# Mutational analysis of an antibody Fv against a plasmid stabilization system protein

Target, a plasmid stabilization system protein or one domain of it: MQKGMLFLIPYGVMAVNDFKERYTKDFLKDLKKIKSDFSLQERLKSKIQEILKNPYHYKSLRNVLKNRRRTHISSFVLIFEVIDSEGVVAFHVFKHHDEVY

Starting Fv: VH: QVQLQESGPGLVKPSETLSVTCTVSGGSISSSIYSWGWIRQPPGKGLEWIGSIYYDESTDYNPSLKSRVTISVDTSKNQFSLKLSSVTAADTAVYYCARGFKTLDLKFPLNFYQNFDHWGQGTLVTVSS VL: DIQMTQSPSTLSASVGDSVTITCRASQSISSNLAWYQQKPGKAPKLLIYKASSLQSGVPSRFSGSGSGTEFTLTISSLQPDDFATYYCQQWSDGVYTFGQGTKLEIK

Predicted structure:
């Protein structure tokens, strides 16, 4: 396991190791729902780039999902997971907060 | 780190079914962010994608081979397999398994791309009497 | 059906040179282009995806560019280890298509 990429920059220092993005099939379905909202898509793109540079700045989910983190764009929740062994961030959910429950 | 390894008989008779299995270690075949593909390469020639299978067992096949191809998954063994029916000498090739991943075009957010980031070592299957 | 055509088919160059390999798509594929390196007797290795994104562990002397129908792989400061065949690849609607390959001979 390559841990050097994980432990270099936990708290607000720009990472020298860039994580790669990966996407679930469900995330693709979520994006289809916002295909006509170009402004939201642009904000999502920017947030993804920001997350890839420092994914550990964001709140962890609880208990069994503690390796997953979340942030918000307007009323939407973005949920992602850092997969340290792969050096990647897996994007799982982008939904209006009313749909996450 | 994920590793893929092909296994199967190295020799298949014409008109029979070619069968190759890929064993995945260091990762789960049920992962929702990856797909699992078969690619072949005749000796001295280029790469040809055969087909891919997803965690939900849906498949995509090369249209030129679709009538002869079946790809399946065995999650209990962390394996996926290729069957190619009615083989001829033209099906002699090195058969690779590979892991596919999805990325997003940040210029065009509804455009997703798939590529293969990990490959098995390949196994030669010869079709001969 | 999208066809991928590489040029040249064979390229000879000296260590230290910069070389460019071209891949053309029969119709626009936006930036959906990957490059693979294959050394004799070995499996292909992903070098570049999304036209210009470098895969982890690939030396920075490899770079990619292009969009639409024309794409290039550039290897600056060619090393002996770069002797290989290079393939481009696109994916659309569930179908992968590889170019026919470019053999790079170092001499």
């Amino acid at each position: 396991m390559q841990k050097g990429m994980l432990f270099l920059i936990p708290y607000g220092v720009m990472a020298v190791n860039d994580f790669k993005e990966r996407y679930t099939k469900d995330f693709l379905k979520d994006l289809k729902k916002i295909k006509s909202d170009f402004s939201l898509q642009e904000r999502l793109k920017s947030k993804i780039q920001e997350i890839l540079k420092n994914p550990y700045h964001y709140k962890s989910l609880r208990n069994v999902l503690k390796n997953r983190r979340r942030t918000h764009i307007s009323s939407f929740v973005l949920i992602f997971e850092v997969i340290d062994s792969e050096g990647v961030v897996a994007f799982h959910v982008f939904k209006h907060h009313d749909e996450v429950y | 780190q994920v590793q893929l390894q092909e296994s199967g008989p190295g020799l298949v008779k014409p008109s029979e079914t070619l069968s190759v299995t890929c064993t995945v270690s260091g990762g789960s075949i049920s992962s929702s962010i990856y797909s699992w593909g078969w690619i072949r390469q005749p000796p001295g020639k280029g790469l040809e994608w055969i087909g891919s299978i997803y965690y939900d067992e849906s498949t995509d096949y090369n249209p030129s081979l679709k009538s002869r191809v079946t790809i399946s998954v065995d999650t209990s063994k962390n394996q996926f397999s290729l069957k190619l029916s009615s083989v001829t000498a033209a099906d002699t090739a090195v058969y690779y398994c590979a892991r596919g991943f999805k990325t997003l075009d940040l210029k065009f957010p509804l455009n997703f791309y798939q590529n293969f980031d990990h490959w098995g070592q390949g196994t030669l299957v010869t079709v001969s009497s | 059906d999208i066809q991928m055509t590489q040029s040249p088919s064979t390229l000879s160059a000296s260590v230290g040179d910069s070389v460019t390999i071209t891949c053309r798509a029969s119709q626009s594929i936006s930036s959906n282009l990957a490059w693979y390196q294959q050394k004799p007797g070995k499996a292909p290795k992903l070098l570049i995806y999304k036209a210009s994104s470098l895969q982890s562990g690939v030396p920075s002397r490899f770079s990619g560019s292009g969009s639409g129908t024309e794409f290039t792989l550039t290897i600056s400061s060619l090393q002996p280890d770069d002797f290989a065949t290079y393939y481009c690849q696109q994916w659309s609607d569930g179908v992968y298509t590889f170019g026919q390959g470019t053999k790079l001979e170092i001499k």

The site spans helices and strands of the target and is rich in charged residues. These include the basic K20, R22, K25 and K45 and the acidic E21, D26 and E86, while Y23, L28, L31, I48 and A90 provide nonpolar surface. Antibody residues carry the prefix HC (heavy chain) or LC (light chain), and numbering is sequential along each chain.

In the starting design, CDR-H3 lies against target R22, Y23 and the helical surface around L28, L31 and K45, and CDR-H1 reaches target R22 to T24, E86 and A90. Salt bridges join HC D56 to target K25, HC R99 to target E86, and LC K50 to target E21.

Every structure, and every verdict on whether a mutation strengthens, weakens or maintains binding, is computed rather than measured. Each variant is built on and compared with the incumbent, the best design so far, which is initially the starting Fv.

Variant 1. LC Y49R + LC L54E has a neutral predicted effect, and the starting design stays. The framework residue LC Y49 grazes target K20 and R22, and arginine in its place puts a positive charge near R22. In CDR-L2, LC L54 lightly touches target K20, whereas the glutamate finds no lasting partner. The contacts exchanged are marginal, which may be why little changes.

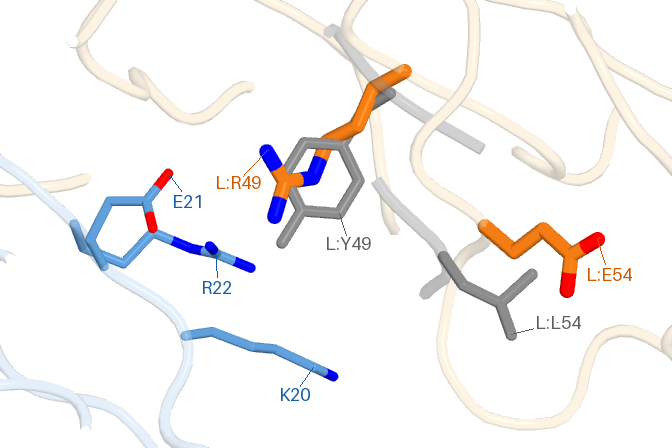
LC Y49R + LC L54E near target K20, E21 and R22, with old side chains in gray, new ones in orange and target residues in blue. Dashes in these pictures mark polar contacts in a single prediction; some don't hold up in repeat predictions, and the text doesn't count them.

Variant 2. For HC F101W, the predicted effect is negative. Both phenylalanine and tryptophan at this CDR-H3 position rest against target R22, so the contacts alone do not explain the decline. The larger indole may fit the available space less well, and the incumbent keeps its phenylalanine.

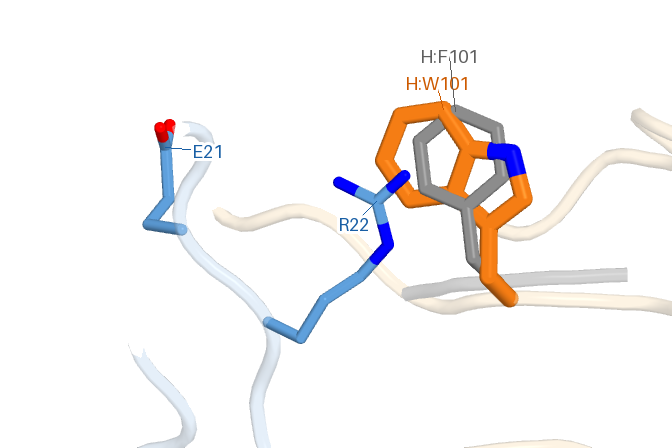
HC F101W beside target E21 and R22.

Variant 3. HC Y54D has a positive predicted effect and becomes the incumbent. The CDR-H2 tyrosine has no persistent contact with the target, while the aspartate just reaches target K25. An additional negative charge near this lysine, already the partner of HC D56 in the starting design, plausibly improves the local electrostatics. The gain comes even though HC L110 loses its contact with target L31.

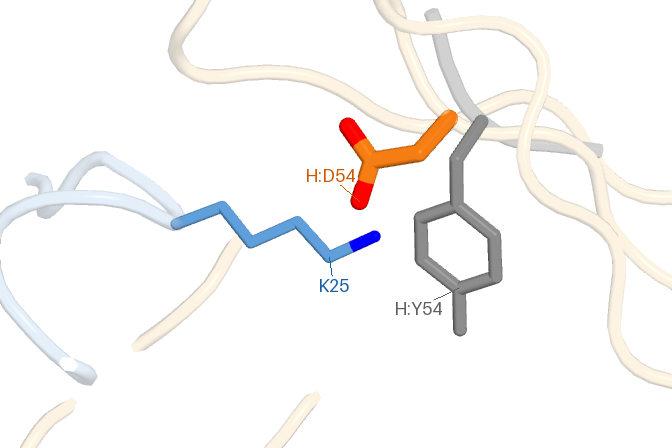
HC Y54D and target K25.

Variant 4. The predicted effect of HC I33G is strongly negative, and the mutation is dropped. In CDR-H1, HC I33 sits against target R22 and A90. With glycine there, the complex cannot be modelled with confidence, so no new contacts can be described. Removing the side chain probably takes away nonpolar packing and may also loosen the loop.

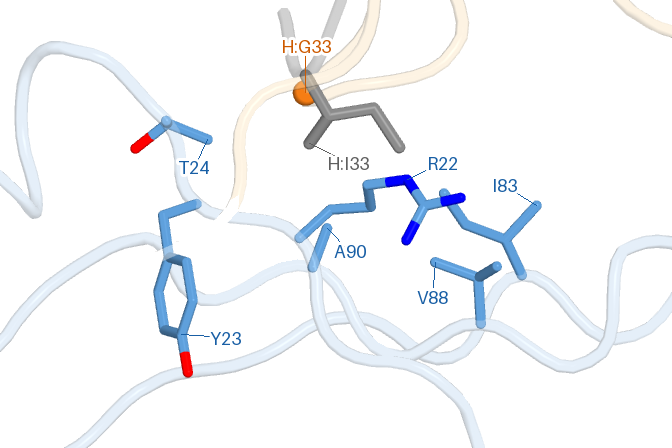
HC I33G among target R22, Y23, T24, I83, V88 and A90.

Variant 5. HC L106Y is predicted to be about neutral, leaving the incumbent in place. The CDR-H3 leucine lies against target K45 and I48, and tyrosine retains only the K45 contact. The position appears to tolerate a larger side chain, perhaps because a ring can also lie along the aliphatic part of the lysine.

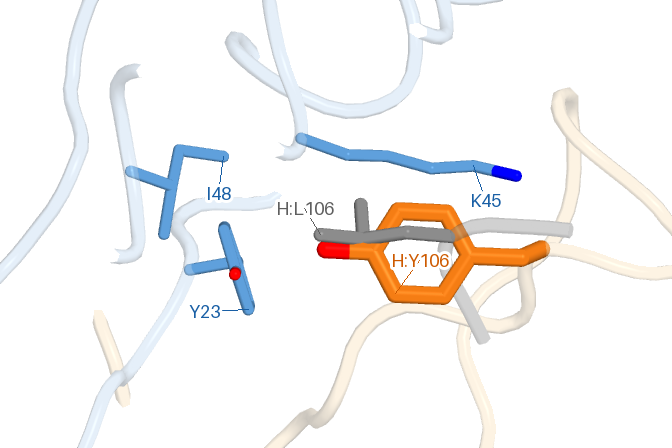
HC L106Y with target Y23, K45 and I48.

Variant 6. HC S32R + HC I33V + HC F112T + LC L54I gives a positive predicted effect, and all four mutations are carried forward. HC S32 only skims target Y23, T24, K25 and H92. Arginine there packs against target T24 and forms a salt bridge with D26, although it also approaches the like-charged R68. HC V33 preserves the contacts with target R22 and A90, HC T112 keeps target L28 but gives up L31, and LC I54 remains at the fringe of target K20. Elsewhere, HC D56, HC L104 and HC L110 gain packing against target K25, L28 and L31, respectively. The new salt bridge is a plausible contributor, but the gain cannot be assigned to any one mutation.

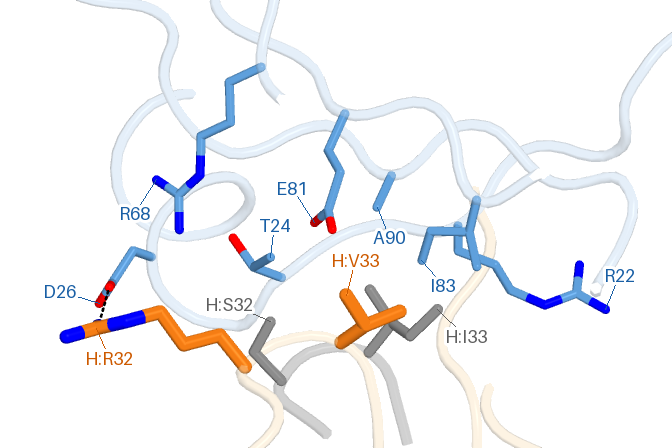
HC S32R + HC I33V with target R22, T24, D26, R68 and A90.

Variant 7. With HC Y34L + HC L106F, the predicted effect is strongly negative, and neither mutation is kept. HC Y34 in CDR-H1 leans on target E86, a contact the shorter leucine does not maintain. HC F106 still meets target K45 and I48 and adds L44, but the backbone hydrogen bond to K45 disappears. HC D56 and HC L104 also lose packing against target K25 and L28. Since tyrosine is tolerated at HC 106, suspicion falls more on the loss of HC Y34, though the two are not separated here.

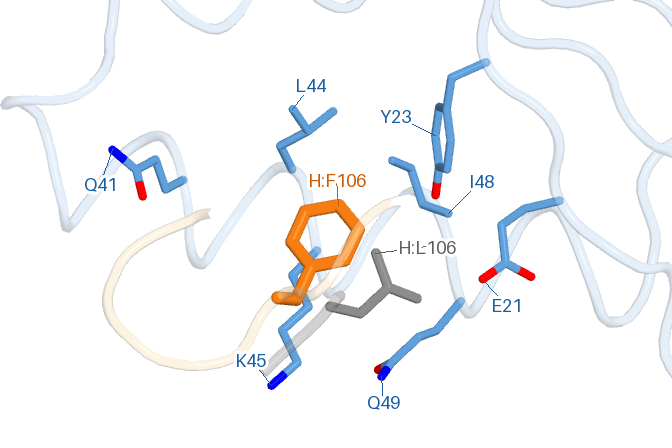
HC L106F among target Y23, Q41, L44, K45, I48 and Q49.

Variant 8. HC L104Q has a negative predicted effect and is discarded. This CDR-H3 leucine occupies a hydrophobic patch formed by target Y23, L28 and L31, of which glutamine contacts only Y23. A polar amide is probably a poor match for that surface. A new hydrogen bond from HC T103 to target E21 does not make up the difference.

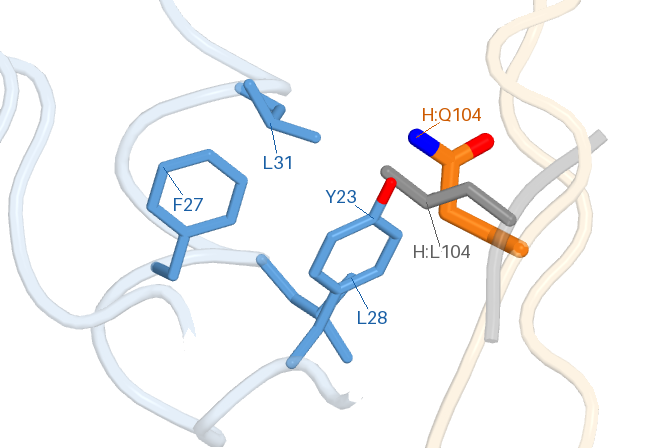
HC L104Q facing target Y23, F27, L28 and L31.

Variant 9. HC D56K + HC F101M + LC Y49Q + LC I54N produces a large negative predicted effect, so the incumbent stands. Reversing the charge at HC 56 trades the salt bridge with target K25 for one with D26 and places the lysine near target K29. HC D54 takes over the pairing with K25, while HC R32 loses its own with D26. HC M101 still lies on target R22, but both new LC residues drift out of contact, and the backbone hydrogen bond between HC K102 and target Y23 is lost. Any of these changes could contribute.

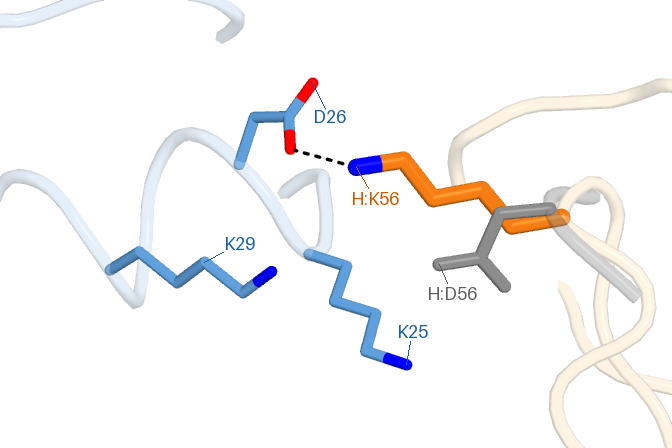
HC D56K near target K25, D26 and K29.

Variant 10. For HC F101I + HC L104F, the predicted effect is strongly negative, and the pair is rejected. Both positions keep their partners: target R22 for HC I101, and target Y23, L28 and L31 for HC F104. The losses occur elsewhere and include the hydrogen bonds from HC Y55 to target D26 and from the HC K102 backbone to target Y23. The altered side-chain shapes may shift how the loops sit on the target.

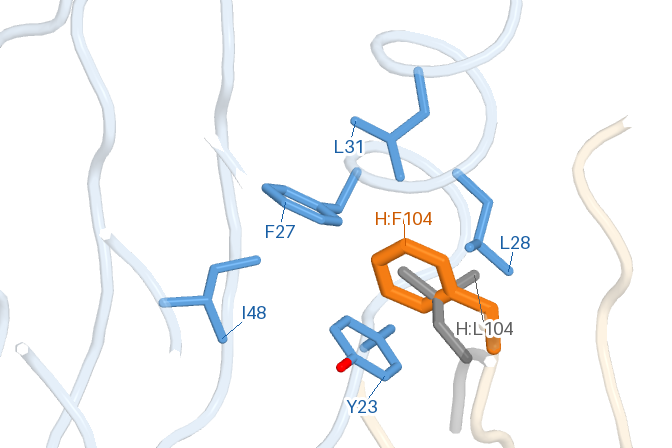
HC L104F with target Y23, F27, L28, L31 and I48.

Variant 11. HC Y55I + HC D117S is strongly negative in its predicted effect and is not retained. Isoleucine cannot supply the hydrogen bond that HC Y55, in CDR-H2, makes to target D26. Serine at HC 117 removes a negative charge close to target E86, which in principle should help. The HC K102 backbone bond to target Y23 and the LC K50 salt bridge to target E21 also disappear, so the lost polar contacts seem to outweigh any relief of repulsion.

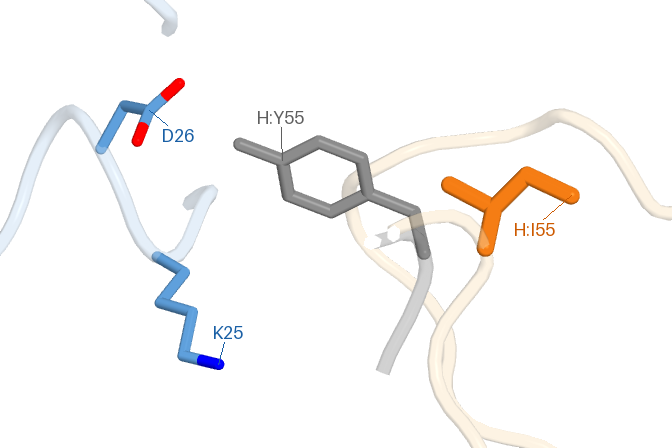
HC Y55I beside target K25 and D26.

Variant 12. HC F101K has a large negative predicted effect, and the incumbent is unchanged. Lysine still lies against target R22, but it sets a positive charge next to the arginine. An aromatic ring can interact favorably with a guanidinium group, so the mutation probably replaces an attraction with a repulsion.

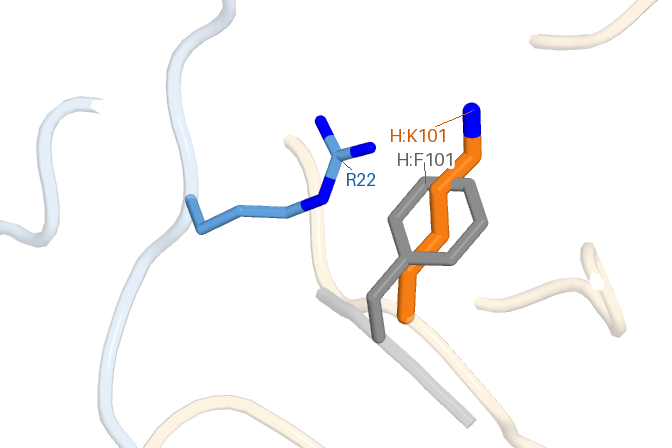
HC F101K and target R22.

Variant 13. The predicted effect of HC K107D + LC Q55E is positive, making this the new incumbent. HC K107 in CDR-H3 makes a backbone hydrogen bond to target K45, whereas aspartate forms a salt bridge with that lysine. In CDR-L2, LC Q55 only brushes target R22, and glutamate instead pairs with target K20. HC P109 and HC L110 gain contacts with target Q41 and K35, while some packing on target T24, K25 and L28 is lost. Both mutations place an acid opposite a target lysine, which likely explains the gain, although their separate shares are unknown.

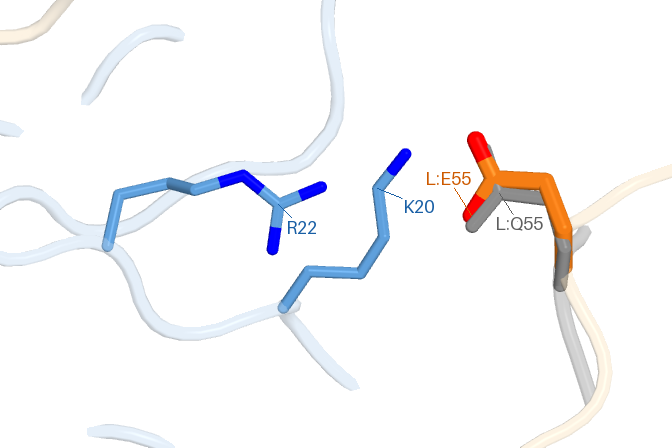
LC Q55E near target K20 and R22.

Variant 14. LC Y49G carries a negative predicted effect and is set aside. Glycine removes the tyrosine's faint contacts with target K20 and R22, and HC P109 comes away from target Q41. Because arginine is tolerated at this position in variant 1, a sizeable side chain may matter more than a specific contact, possibly as support for neighboring loops.

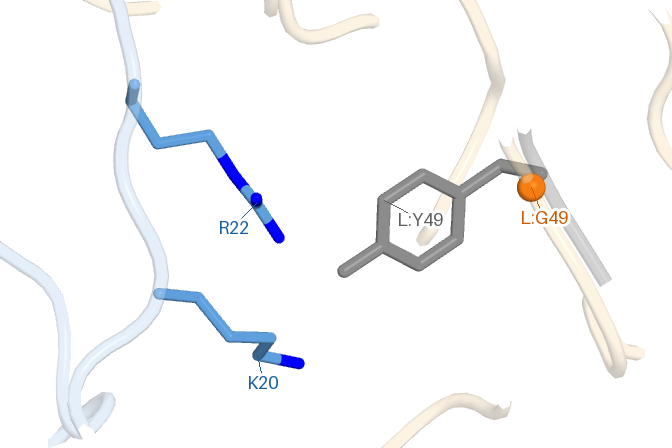
LC Y49G with target K20 and R22.

Variant 15. With HC F101Q, the predicted effect is strongly negative, and phenylalanine stays. Glutamine remains against target R22 and even adds a hydrogen bond to it. Further along CDR-H3, however, HC K102, HC P109 and HC L110 lose packing against target K25, Q41 and K35. A hydrogen bond is apparently no substitute for the phenyl ring, which may help to position the rest of the loop.

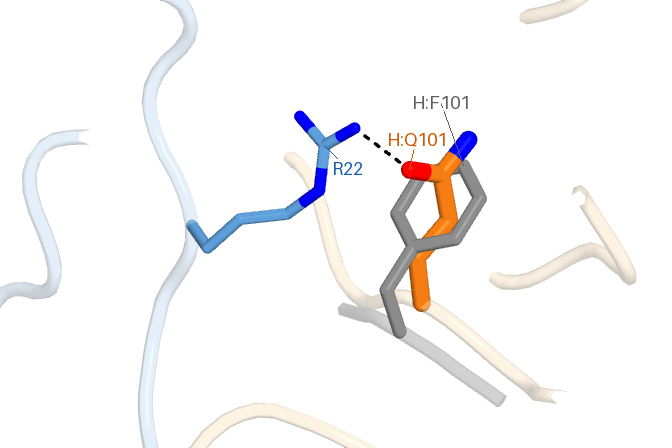
HC F101Q beside target R22.

Variant 16. HC D56G + HC F101S yields a strongly negative predicted effect and is not carried forward. Glycine abolishes the HC 56 salt bridge with target K25, although HC D54 forms one in its place, and the small serine scarcely reaches target R22. Hydrogen bonds from HC Y55, HC S58 and the HC K102 backbone to target D26, K25 and Y23 are also lost. The single mutations at HC 101 suggest that losing the ring could suffice, which leaves the cost of HC D56G uncertain.

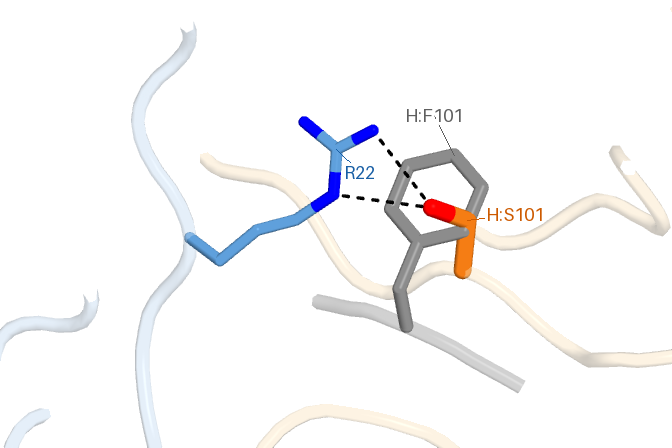
HC F101S and target R22.

Variant 17. For HC L104F alone, the predicted effect is negative, and the leucine is kept. In the current incumbent HC L104 packs against target Y23, and phenylalanine extends this to F27, L28 and L31. At the same time, HC L106 loses target I48 and HC P109 loses target Q41, suggesting that the bulkier ring gains contact by displacing its neighbors. The decline is smaller than in variant 10, consistent with an added cost from HC F101I there, although the two start from different incumbents.

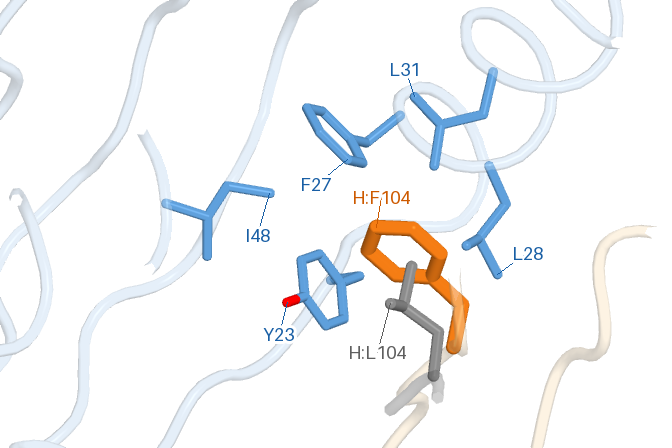
HC L104F among target Y23, F27, L28, L31 and I48.

Variant 18. HC R99K + LC Y49F has a strongly negative predicted effect, and the incumbent holds. Lysine preserves the CDR-H3 salt bridge with target E86, while LC F49 lacks the tyrosine's slight contacts with target K20 and R22. The salt bridge between LC E55 and target K20 breaks, and HC K102 leaves target L28. The guanidinium group, the tyrosine hydroxyl or both may help organize the interface, but the contacts do not fully explain so large a cost from two conservative mutations.

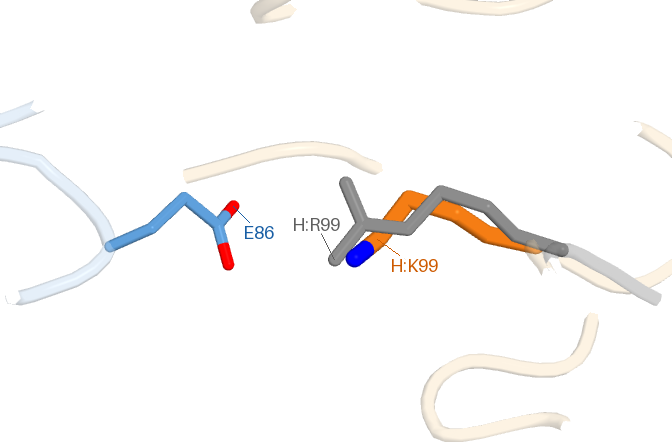
HC R99K with target E86.

The best design overall is variant 13, which combines the mutations of variants 3, 6 and 13: HC S32R + HC I33V + HC Y54D + HC K107D + HC F112T + LC L54I + LC Q55E. Relative to the starting Fv, the predicted effect is strongly positive, and the interface is modelled with confidence.

Final Fv: VH: QVQLQESGPGLVKPSETLSVTCTVSGGSISSRVYSWGWIRQPPGKGLEWIGSIDYDESTDYNPSLKSRVTISVDTSKNQFSLKLSSVTAADTAVYYCARGFKTLDLDFPLNTYQNFDHWGQGTLVTVSS VL: DIQMTQSPSTLSASVGDSVTITCRASQSISSNLAWYQQKPGKAPKLLIYKASSIESGVPSRFSGSGSGTEFTLTISSLQPDDFATYYCQQWSDGVYTFGQGTKLEIK

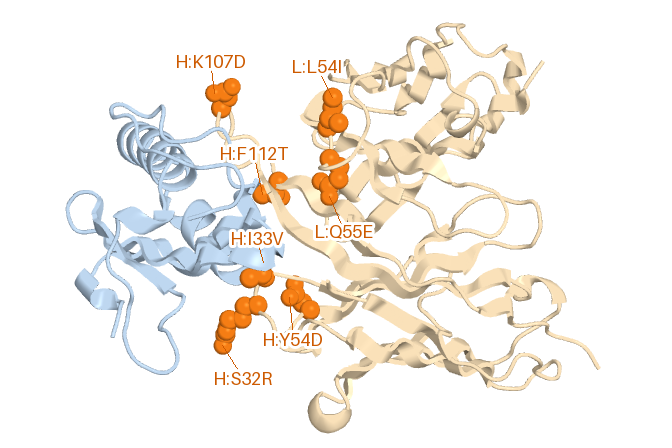
The final complex, with the target in pale blue, the antibody in pale orange and side chains that differ from the start as orange spheres.

Against this target, the predictions favor a closely fitted nonpolar core. HC 101 is best served by phenylalanine against target R22, since tryptophan, lysine and glutamine each lower predicted binding on their own. HC 104 favors leucine beside target Y23 over a polar or bulkier residue. HC 33 accepts isoleucine or valine against target R22 and A90, but not glycine. HC L106, HC P109, HC L110 and HC T112 cover the helical surface, with tyrosine also tolerated at HC 106.

Around that core, the predictions favor complementary charge. Acidic residues suit HC 54 and HC 56 near target K25, HC 107 opposite target K45, and LC 55 opposite target K20. The basic HC R32, HC R99 and LC K50 pair with target D26, E86 and E21, respectively. The hydrogen bonds from HC Y34 to target E86, HC Y55 to target D26 and the HC K102 backbone to target Y23 also appear worth preserving, although most evidence on these polar contacts comes from combined mutations. The changes to avoid are a positive charge at HC 101, glycine at HC 33 or LC 49, and extra bulk or polarity at HC 101 and HC 104, even when the new side chain makes additional contacts.